# Substitutions in a nanobody against a Streptosporangiales acyl carrier protein

The chemical problem at this site is that oily and charged groups share one small surface. The target, an acyl carrier protein from Streptosporangiales, presents helical leucines among acidic side chains, a serine, a histidine and an arginine. A binder has to cover the leucines without stranding their polar neighbours away from water.

Target sequence: MSGPVDVERVVHQIICDILGQTPDELGTEQPLAAHGWDSLASLEGLAVLESELGVALDLRAFHAAHTVRQMADLVAGELTLKANTR

Starting nanobody: QVQLQESGGGLVQAGGSLRLSCAASGNIYSDDITGWYRQAPGKEREFVAGIDGSGRTLYADSVKGRFTISRDNAKNTVYLQMNSLKPEDTAVYYCAVLRLDPDSDSDDDVYWGQGTQVTVSS

In silico complex, binder last:
């Protein structure tokens, strides 16, 4: 529904909420591991993004993402596929 | 390679309880995360619960307070205790293991079980 800018901003806020950080503390291209991202955070991030944005993300691809930007790219791709609904 | 076998599914009346088991074979690493997903006919799969190697747990809002995930490391088995079951819990429940290995060249970081049917009658 939203454009690519809105997707990244929404994903950024969700990931920040999971990490307990503000958007000023976490850049979208910074490695999440440096901010305490771990396996449980990855599982939580996937679940929250799928629920809030109405997408089904590939678990393998999501767990391989190291930055907010990469996660937002995955979400934007799935939203494009969902918009292909006739 | 990790193989997963779910068990414990079945038919139960609303308000009842079931305990699902996910027995793993093969090498399970301490960093692996085990989760439960469910899929009702005609719907996308839905996250239910997960447990990490340190015993921390995560639940979908729809099951909080009713479902409990736990792990028995000696048996390589994860359990999902499902209480106060509702007809909307009816689905095939899948166990999944997420292997987060930053050094892996493999695309096989997720292992799925075959699923077990849970049916909750009203």
């Amino acid at each position: 529904m939203s454009g690519p800018v809105d997707v990244e901003r929404v994903v950024h806020q969700i990931i920040c909420d999971i990490l307990g950080q503000t958007p000023d503390e976490l850049g979208t291209e910074q490695p999440l591991a440096a901010h305490g991202w771990d396996s449980l955070a990855s599982l939580e991030g996937l679940a929250v993004l799928e629920s809030e944005l109405g997408v089904a993300l590939d678990l393998r691809a999501f767990h391989a993402a190291h930055t907010v930007r990469q996660m937002a790219d995955l979400v934007a791709g799935e939203l494009t596929l969902k918009a292909n609904t006739r | 390679q990790v193989q997963l076998q779910e068990s414990g599914g079945g038919l139960v009346q609303a308000g009842g309880s079931l305990r699902l088991s996910c027995a793993a074979s093969g090498n399970i690493y301490s960093d692996d995360i085990t989760g439960w997903y469910r899929q009702a006919p005609g719907k996308e799969r839905e996250f239910v619960a997960g447990i990490d190697g340190s015993g921390r747990t995560l639940y979908a809002d729809s099951v909080k307070g009713r479902f409990t995930i736990s792990r028995d490391n000696a048996k390589n088995t994860v359990y999902l205790q499902m209480n106060s079951l509702k007809p909307e819990d009816t689905a095939v429940y899948y166990c999944a293991v997420l292997r987060l290995d930053p050094d892996s060249d493999s695309d096989d970081d997720v292992y799925w079980g075959q699923g077990t049917q849970v049916t909750v009658s009203s």

All structures and outcomes here are computed rather than measured, with each effect coming from a comparison of predicted interfaces. Numbering is sequential along each chain, not by an antibody scheme. Each variant is built on and compared with the best design so far, called the template.

1. First comes G50Y/L98F/D107W/D108W, and the predicted call is reduced binding. In the template, the binder's Leu98 rests against target Leu59, and Asp107 makes a backbone hydrogen bond to target Arg60. Gly50 and Asp108 only graze target Leu43 and Arg60, respectively. With four new aromatic rings, the nanobody has no reliable pose. Crowding is plausible, but no single substitution can be blamed.

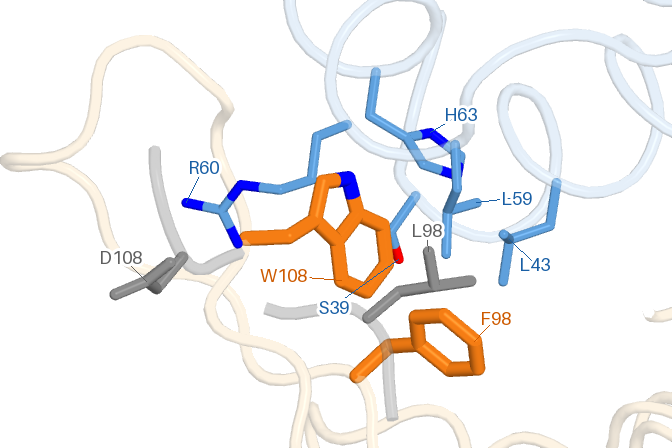
L98F and D108W near target Leu59, Arg60 and His63, with old side chains gray, new ones orange and target residues blue. The close-ups each come from a single predicted structure, whose polar contacts are dashed; the text goes by what most predictions agree on, which may be fewer bonds.

2. For the I33H variant, predicted affinity declines. Ile33 in CDR1 lies against target Ser39 and Leu40, while the histidine version cannot be placed with confidence. A broader, more polar ring may fit poorly beside that leucine.

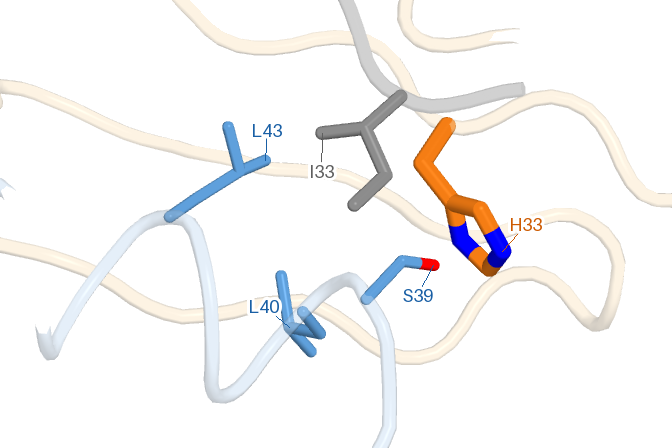
I33H beside target Ser39, Leu40 and Leu43.

3. Adding I33L/G50R/R99K/D101Y should make binding weaker. This reshapes the side chain touching target Ser39 and Leu40 and puts a long cation where Gly50 brushes target Leu43. In CDR3, Arg99 starts with a backbone hydrogen bond to target His63, and Asp101 has no steady partner. Charge beside a leucine could be costly, but the new contacts are too uncertain to say.

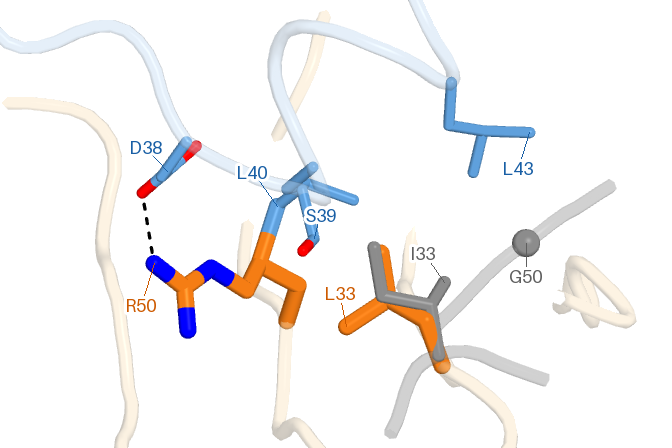
I33L and G50R with target Asp38, Ser39, Leu40 and Leu43.

4. The prediction places D109F about level with the template. Asp109 in CDR3 leans on target His63, whereas phenylalanine lies against target Arg60. An aromatic face is a reasonable partner for arginine, so this looks like an even trade. The substitution is not kept.

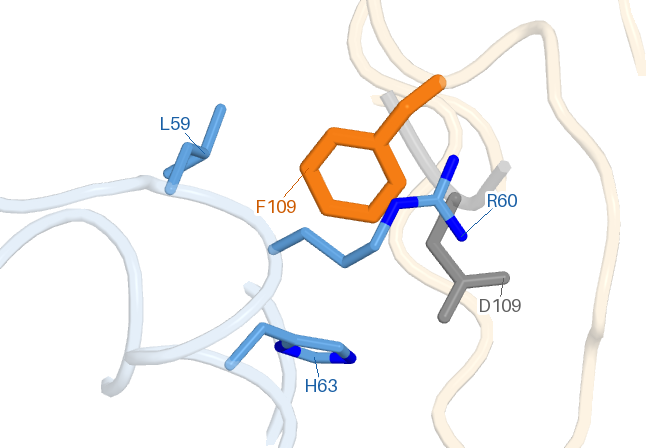
D109F near target Leu59, Arg60 and His63.

5. Next is D52Y, predicted to reduce binding. Asp52 in CDR2 makes only glancing contact with target Leu40. Tyrosine could in principle cover more of that leucine, but no dependable pose emerges, so there may be too little room for a ring.

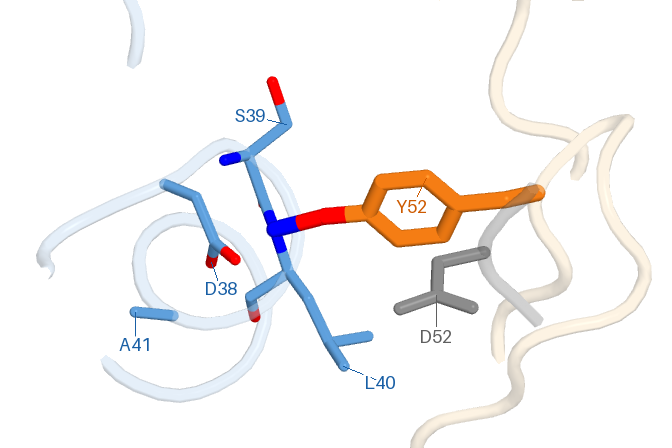
D52Y alongside target Asp38, Ser39, Leu40 and Ala41.

6. With I33L/D52I/L58H/D109Q, modelled affinity falls. The template's Ile33, Asp52 and Leu58 all meet target Leu40, with Leu58 also reaching target Leu43 and Glu44, while Asp109 touches target His63. The variant's placement is uncertain. Disturbed packing around target Leu40 is a reasonable guess, though the four effects cannot be separated.

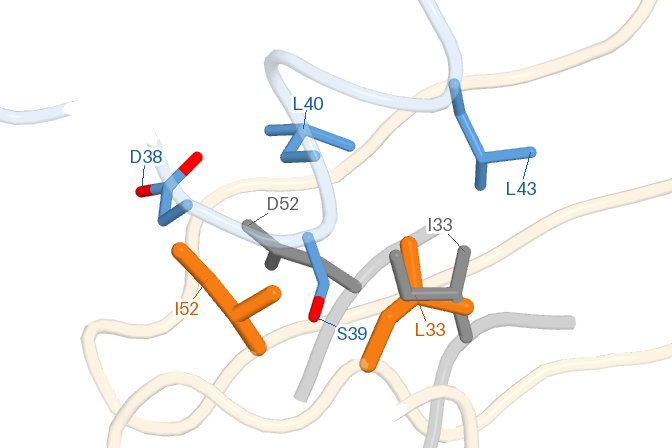
I33L and D52I with target Asp38, Ser39, Leu40 and Leu43.

7. Introducing L98G is expected to weaken binding. Leu98 in CDR3 makes a hydrophobic contact with target Leu59. Glycine removes that side chain and frees the backbone, and the complex no longer settles into a trustworthy pose. Either lost packing or a looser loop could be responsible.

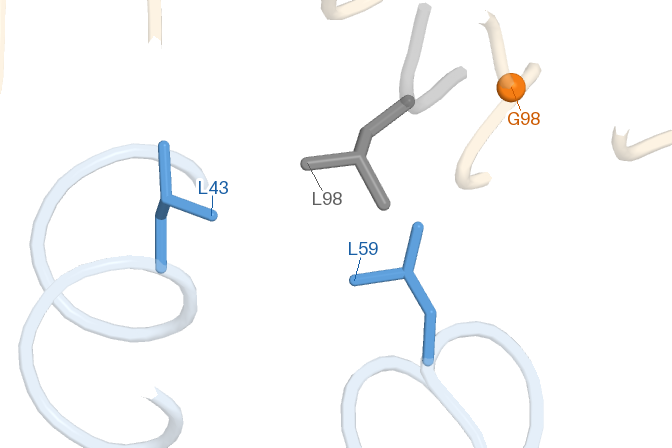
L98G near target Leu43 and Leu59.

8. Modelling ranks I33A/L100G/P102T/D107N far above the template. Ala33 keeps the contact with target Ser39 but drops the one with Leu40. Where Leu100 lay against target Ser39 and His63, Gly100 makes a backbone hydrogen bond to Ser39. Thr102 reaches target His63, where proline had no steady contact, and Asn107 retains the backbone bond to target Arg60.

   Elsewhere, the binder's Asp31 and Leu98 gain backbone hydrogen bonds to target Ser39, while its Asp52 comes near the like charge of target Asp38. The nanobody seems to seat more closely around the serine, although this variant alone cannot show which substitution allows it. All four carry forward in the new template.

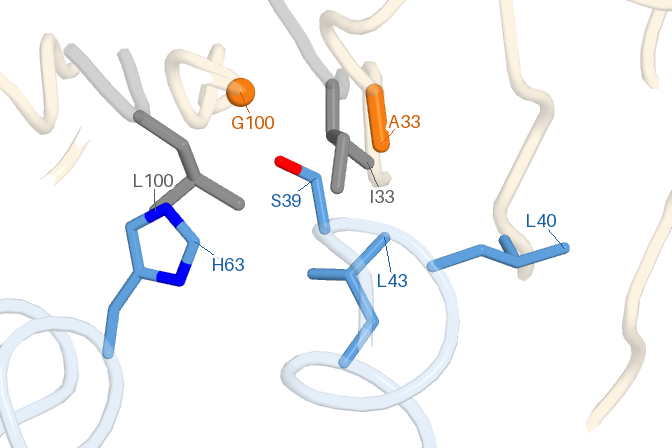
I33A and L100G with target Ser39, Leu40, Leu43 and His63.

9. For the reversion T102P, the predicted call is essentially no change. Proline now touches target His63 as threonine does, and the binder's Asp31 loses its backbone bond to target Ser39. Neither that bond nor the threonine hydroxyl appears essential. The template keeps Thr102.

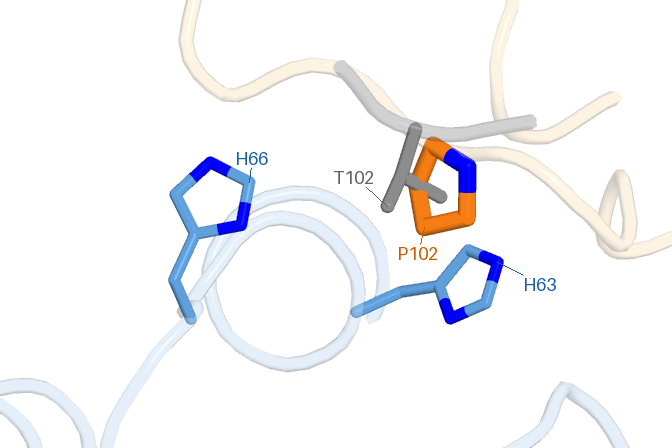
T102P beside target His63 and His66.

10. For the D52Y/L58S/L98Y/T102Y variant, computed affinity drops sharply. In the template, Asp52 and Leu58 flank target Leu40, Leu98 spans target Leu43, Leu59 and His63, and Thr102 also meets that histidine. No convincing pose is found for the variant. Removing the charge near target Asp38 might help, but any benefit is apparently swamped when three rings are added and a leucine is shortened.

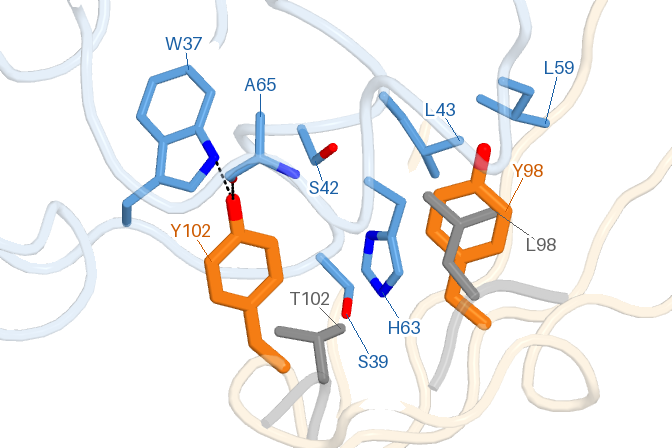
L98Y and T102Y with target residues including Ser39, Leu43, Leu59 and His63.

11. Putting R99S into the binder is predicted to weaken binding. Both arginine and serine make backbone hydrogen bonds to target Ser39 and His63, so the contacts do not explain the loss. Arginine might support the shape of CDR3 or attract the target's acidic groups from a distance.

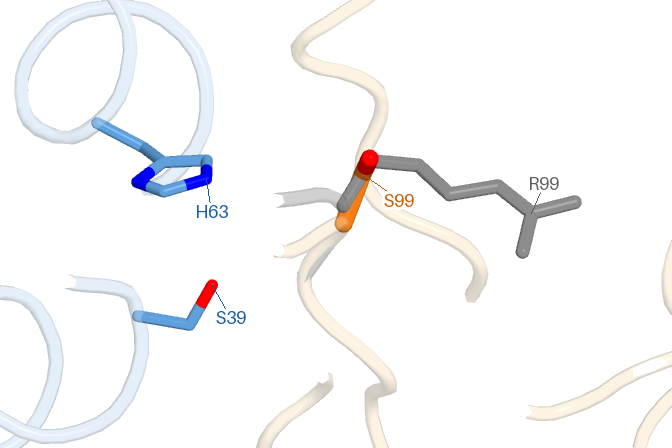
R99S near target Ser39 and His63.

12. The calculation puts R56Y below the template. Arg56 in CDR2 forms a salt bridge with target Asp38 and lies along target Leu40. Tyrosine has no positive charge to offer and only skims the leucine, and the bond from binder Asp31 to target Ser39 also goes. Arginine probably suits this spot because it combines a charged tip with a hydrocarbon stem.

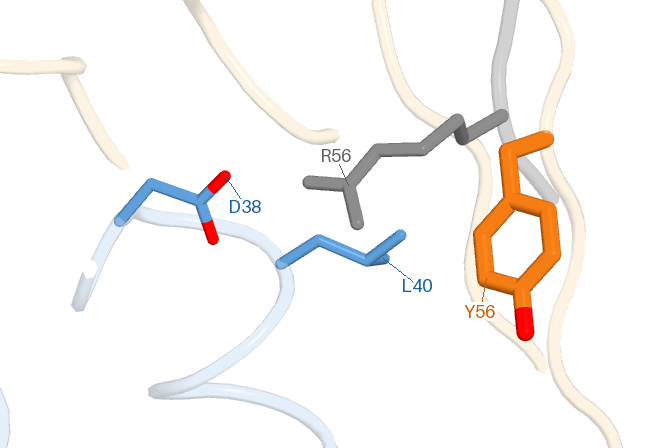
R56Y beside target Asp38 and Leu40.

13. On to S106T, where the prediction is about the same binding. Neither serine nor threonine at this CDR3 position holds a steady contact with the target, so the extra methyl group presumably has nothing to cover. Ser106 stays.

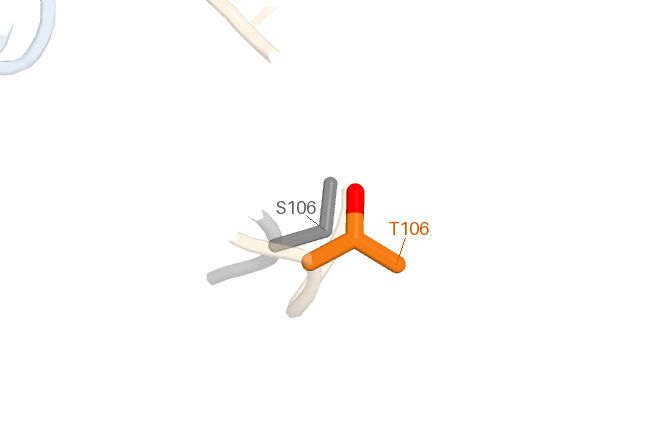
S106T, with no target residue close enough to be drawn.

14. With L98D, predicted affinity declines steeply. Aspartate keeps the backbone bond to target Ser39, still touches target Leu43, and adds hydrogen bonds to target Ser42 and His63. However, it gives up leucine's contact with target Leu59. The binder's Thr102 also leaves target His63, and Asn107 loses its bond to target Arg60. The new hydrogen bonds probably cannot repay the cost of burying a carboxylate among leucines.

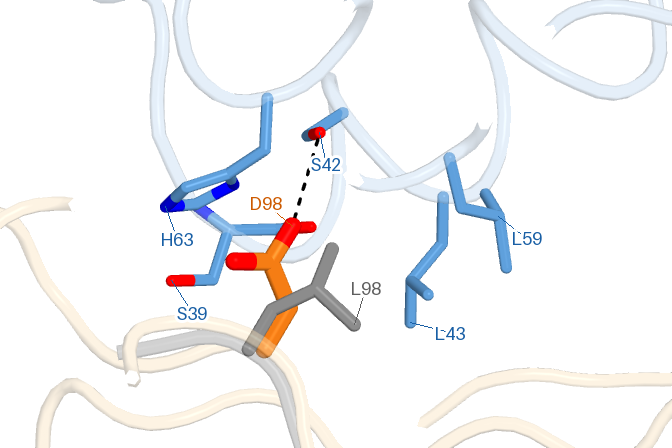
L98D among target Ser39, Ser42, Leu43, Leu59 and His63.

15. Adding R56H is expected to make binding weaker. The salt bridge to target Asp38 disappears, contact with target Leu40 becomes marginal, and binder Asp31 again loses its bond to target Ser39. Histidine is shorter than arginine and mostly neutral. Together with the tyrosine result, this suggests that the position needs reach and positive charge.

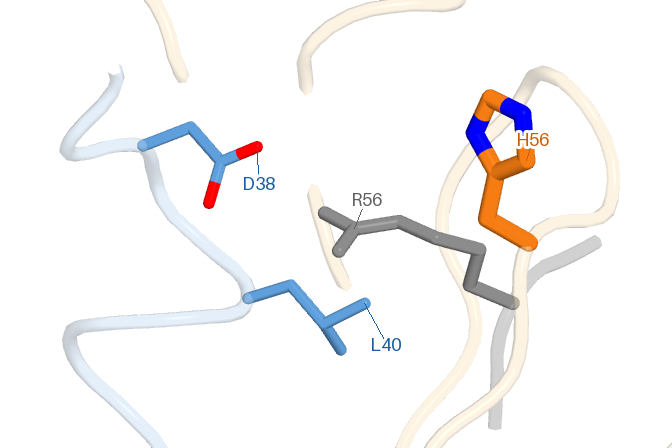
R56H beside target Asp38 and Leu40.

16. Modelling places the reversion G100L above the template. Glycine's backbone bond to target Ser39 gives way to leucine packing against target Asp38, a different partner from those it had in the starting design. The binder's Asp31 and Arg99 lose their bonds to target Ser39, and Thr102 parts from target His63. Added packing or a less flexible backbone may outweigh these losses. Leu100 is carried forward.

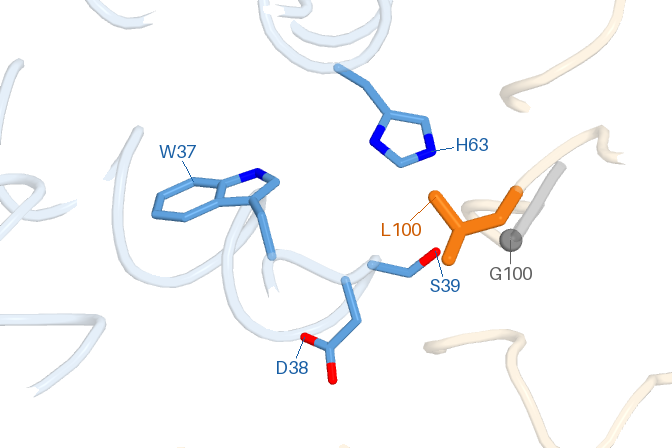
G100L with target Trp37, Asp38, Ser39 and His63.

17. For L98Y on its own, the predicted call is much weaker binding. Tyrosine keeps the backbone bond to target Ser39 and the contacts with target Leu43, Leu59 and His63, and it also presses on the serine. Meanwhile, target Leu43 loses the binder's Phe47 and meets its Ala33. That shift suggests the larger ring disrupts the neighbouring packing, and burying its hydroxyl may add a further cost.

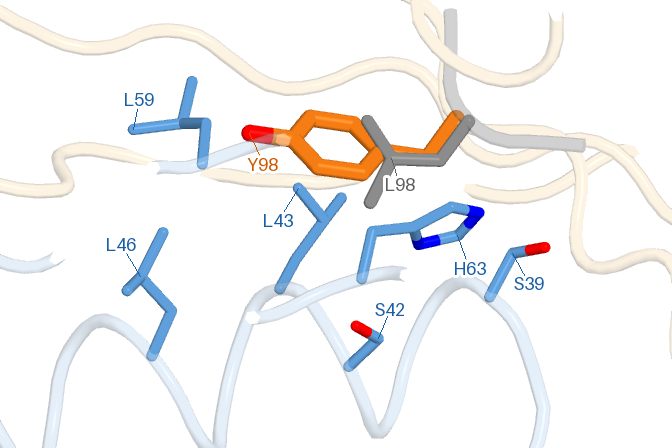
L98Y among target Ser39, Ser42, Leu43, Leu46, Leu59 and His63.

The best design overall is variant 16, which differs from the start by I33A/P102T/D107N. It is predicted to bind far better than the starting nanobody, with moderate confidence in the modelled interface.

Final sequence: QVQLQESGGGLVQAGGSLRLSCAASGNIYSDDATGWYRQAPGKEREFVAGIDGSGRTLYADSVKGRFTISRDNAKNTVYLQMNSLKPEDTAVYYCAVLRLDTDSDSNDDVYWGQGTQVTVSS

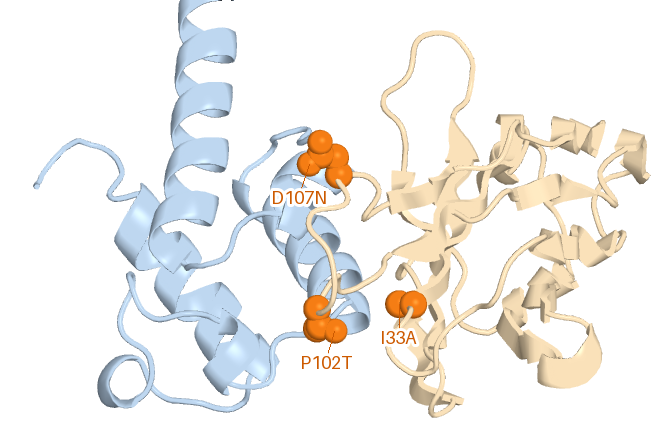
The whole final complex, with the target pale blue, the binder pale orange and the side chains changed by I33A/P102T/D107N as orange spheres.

The predictions favor a closely fitted hydrophobic cover over the target's Leu40, Leu43 and Leu59. The binder supplies it with Leu58 and Leu98, supported by Tyr37, Phe47, Val110 and Trp112, though those four supporting residues are never varied. Position 98 gives the clearest preference, with leucine beating glycine and far outdoing aspartate and tyrosine.

Around that cover, they favor a long cation at binder position 56 to pair with target Asp38, arginine over serine at 99, and leucine over glycine at 100. Backbone hydrogen bonds from CDR3 serve target Ser39, Arg60 and His63. The binder's small Ala33 and neutral Asn107 are best kept together: the reversions at 100 and 102 point to one or both as the source of the large gain, but neither is tested alone. Binder positions 102, 106 and 109 tolerate the single substitutions tried.

The changes to avoid, on these predictions, are histidine at binder position 33, tyrosine at 52, a neutral ring at 56, and charge, extra bulk or a missing side chain at 98. Extra hydrogen bonds appear to be a poor trade here when they cost a well-fitted leucine.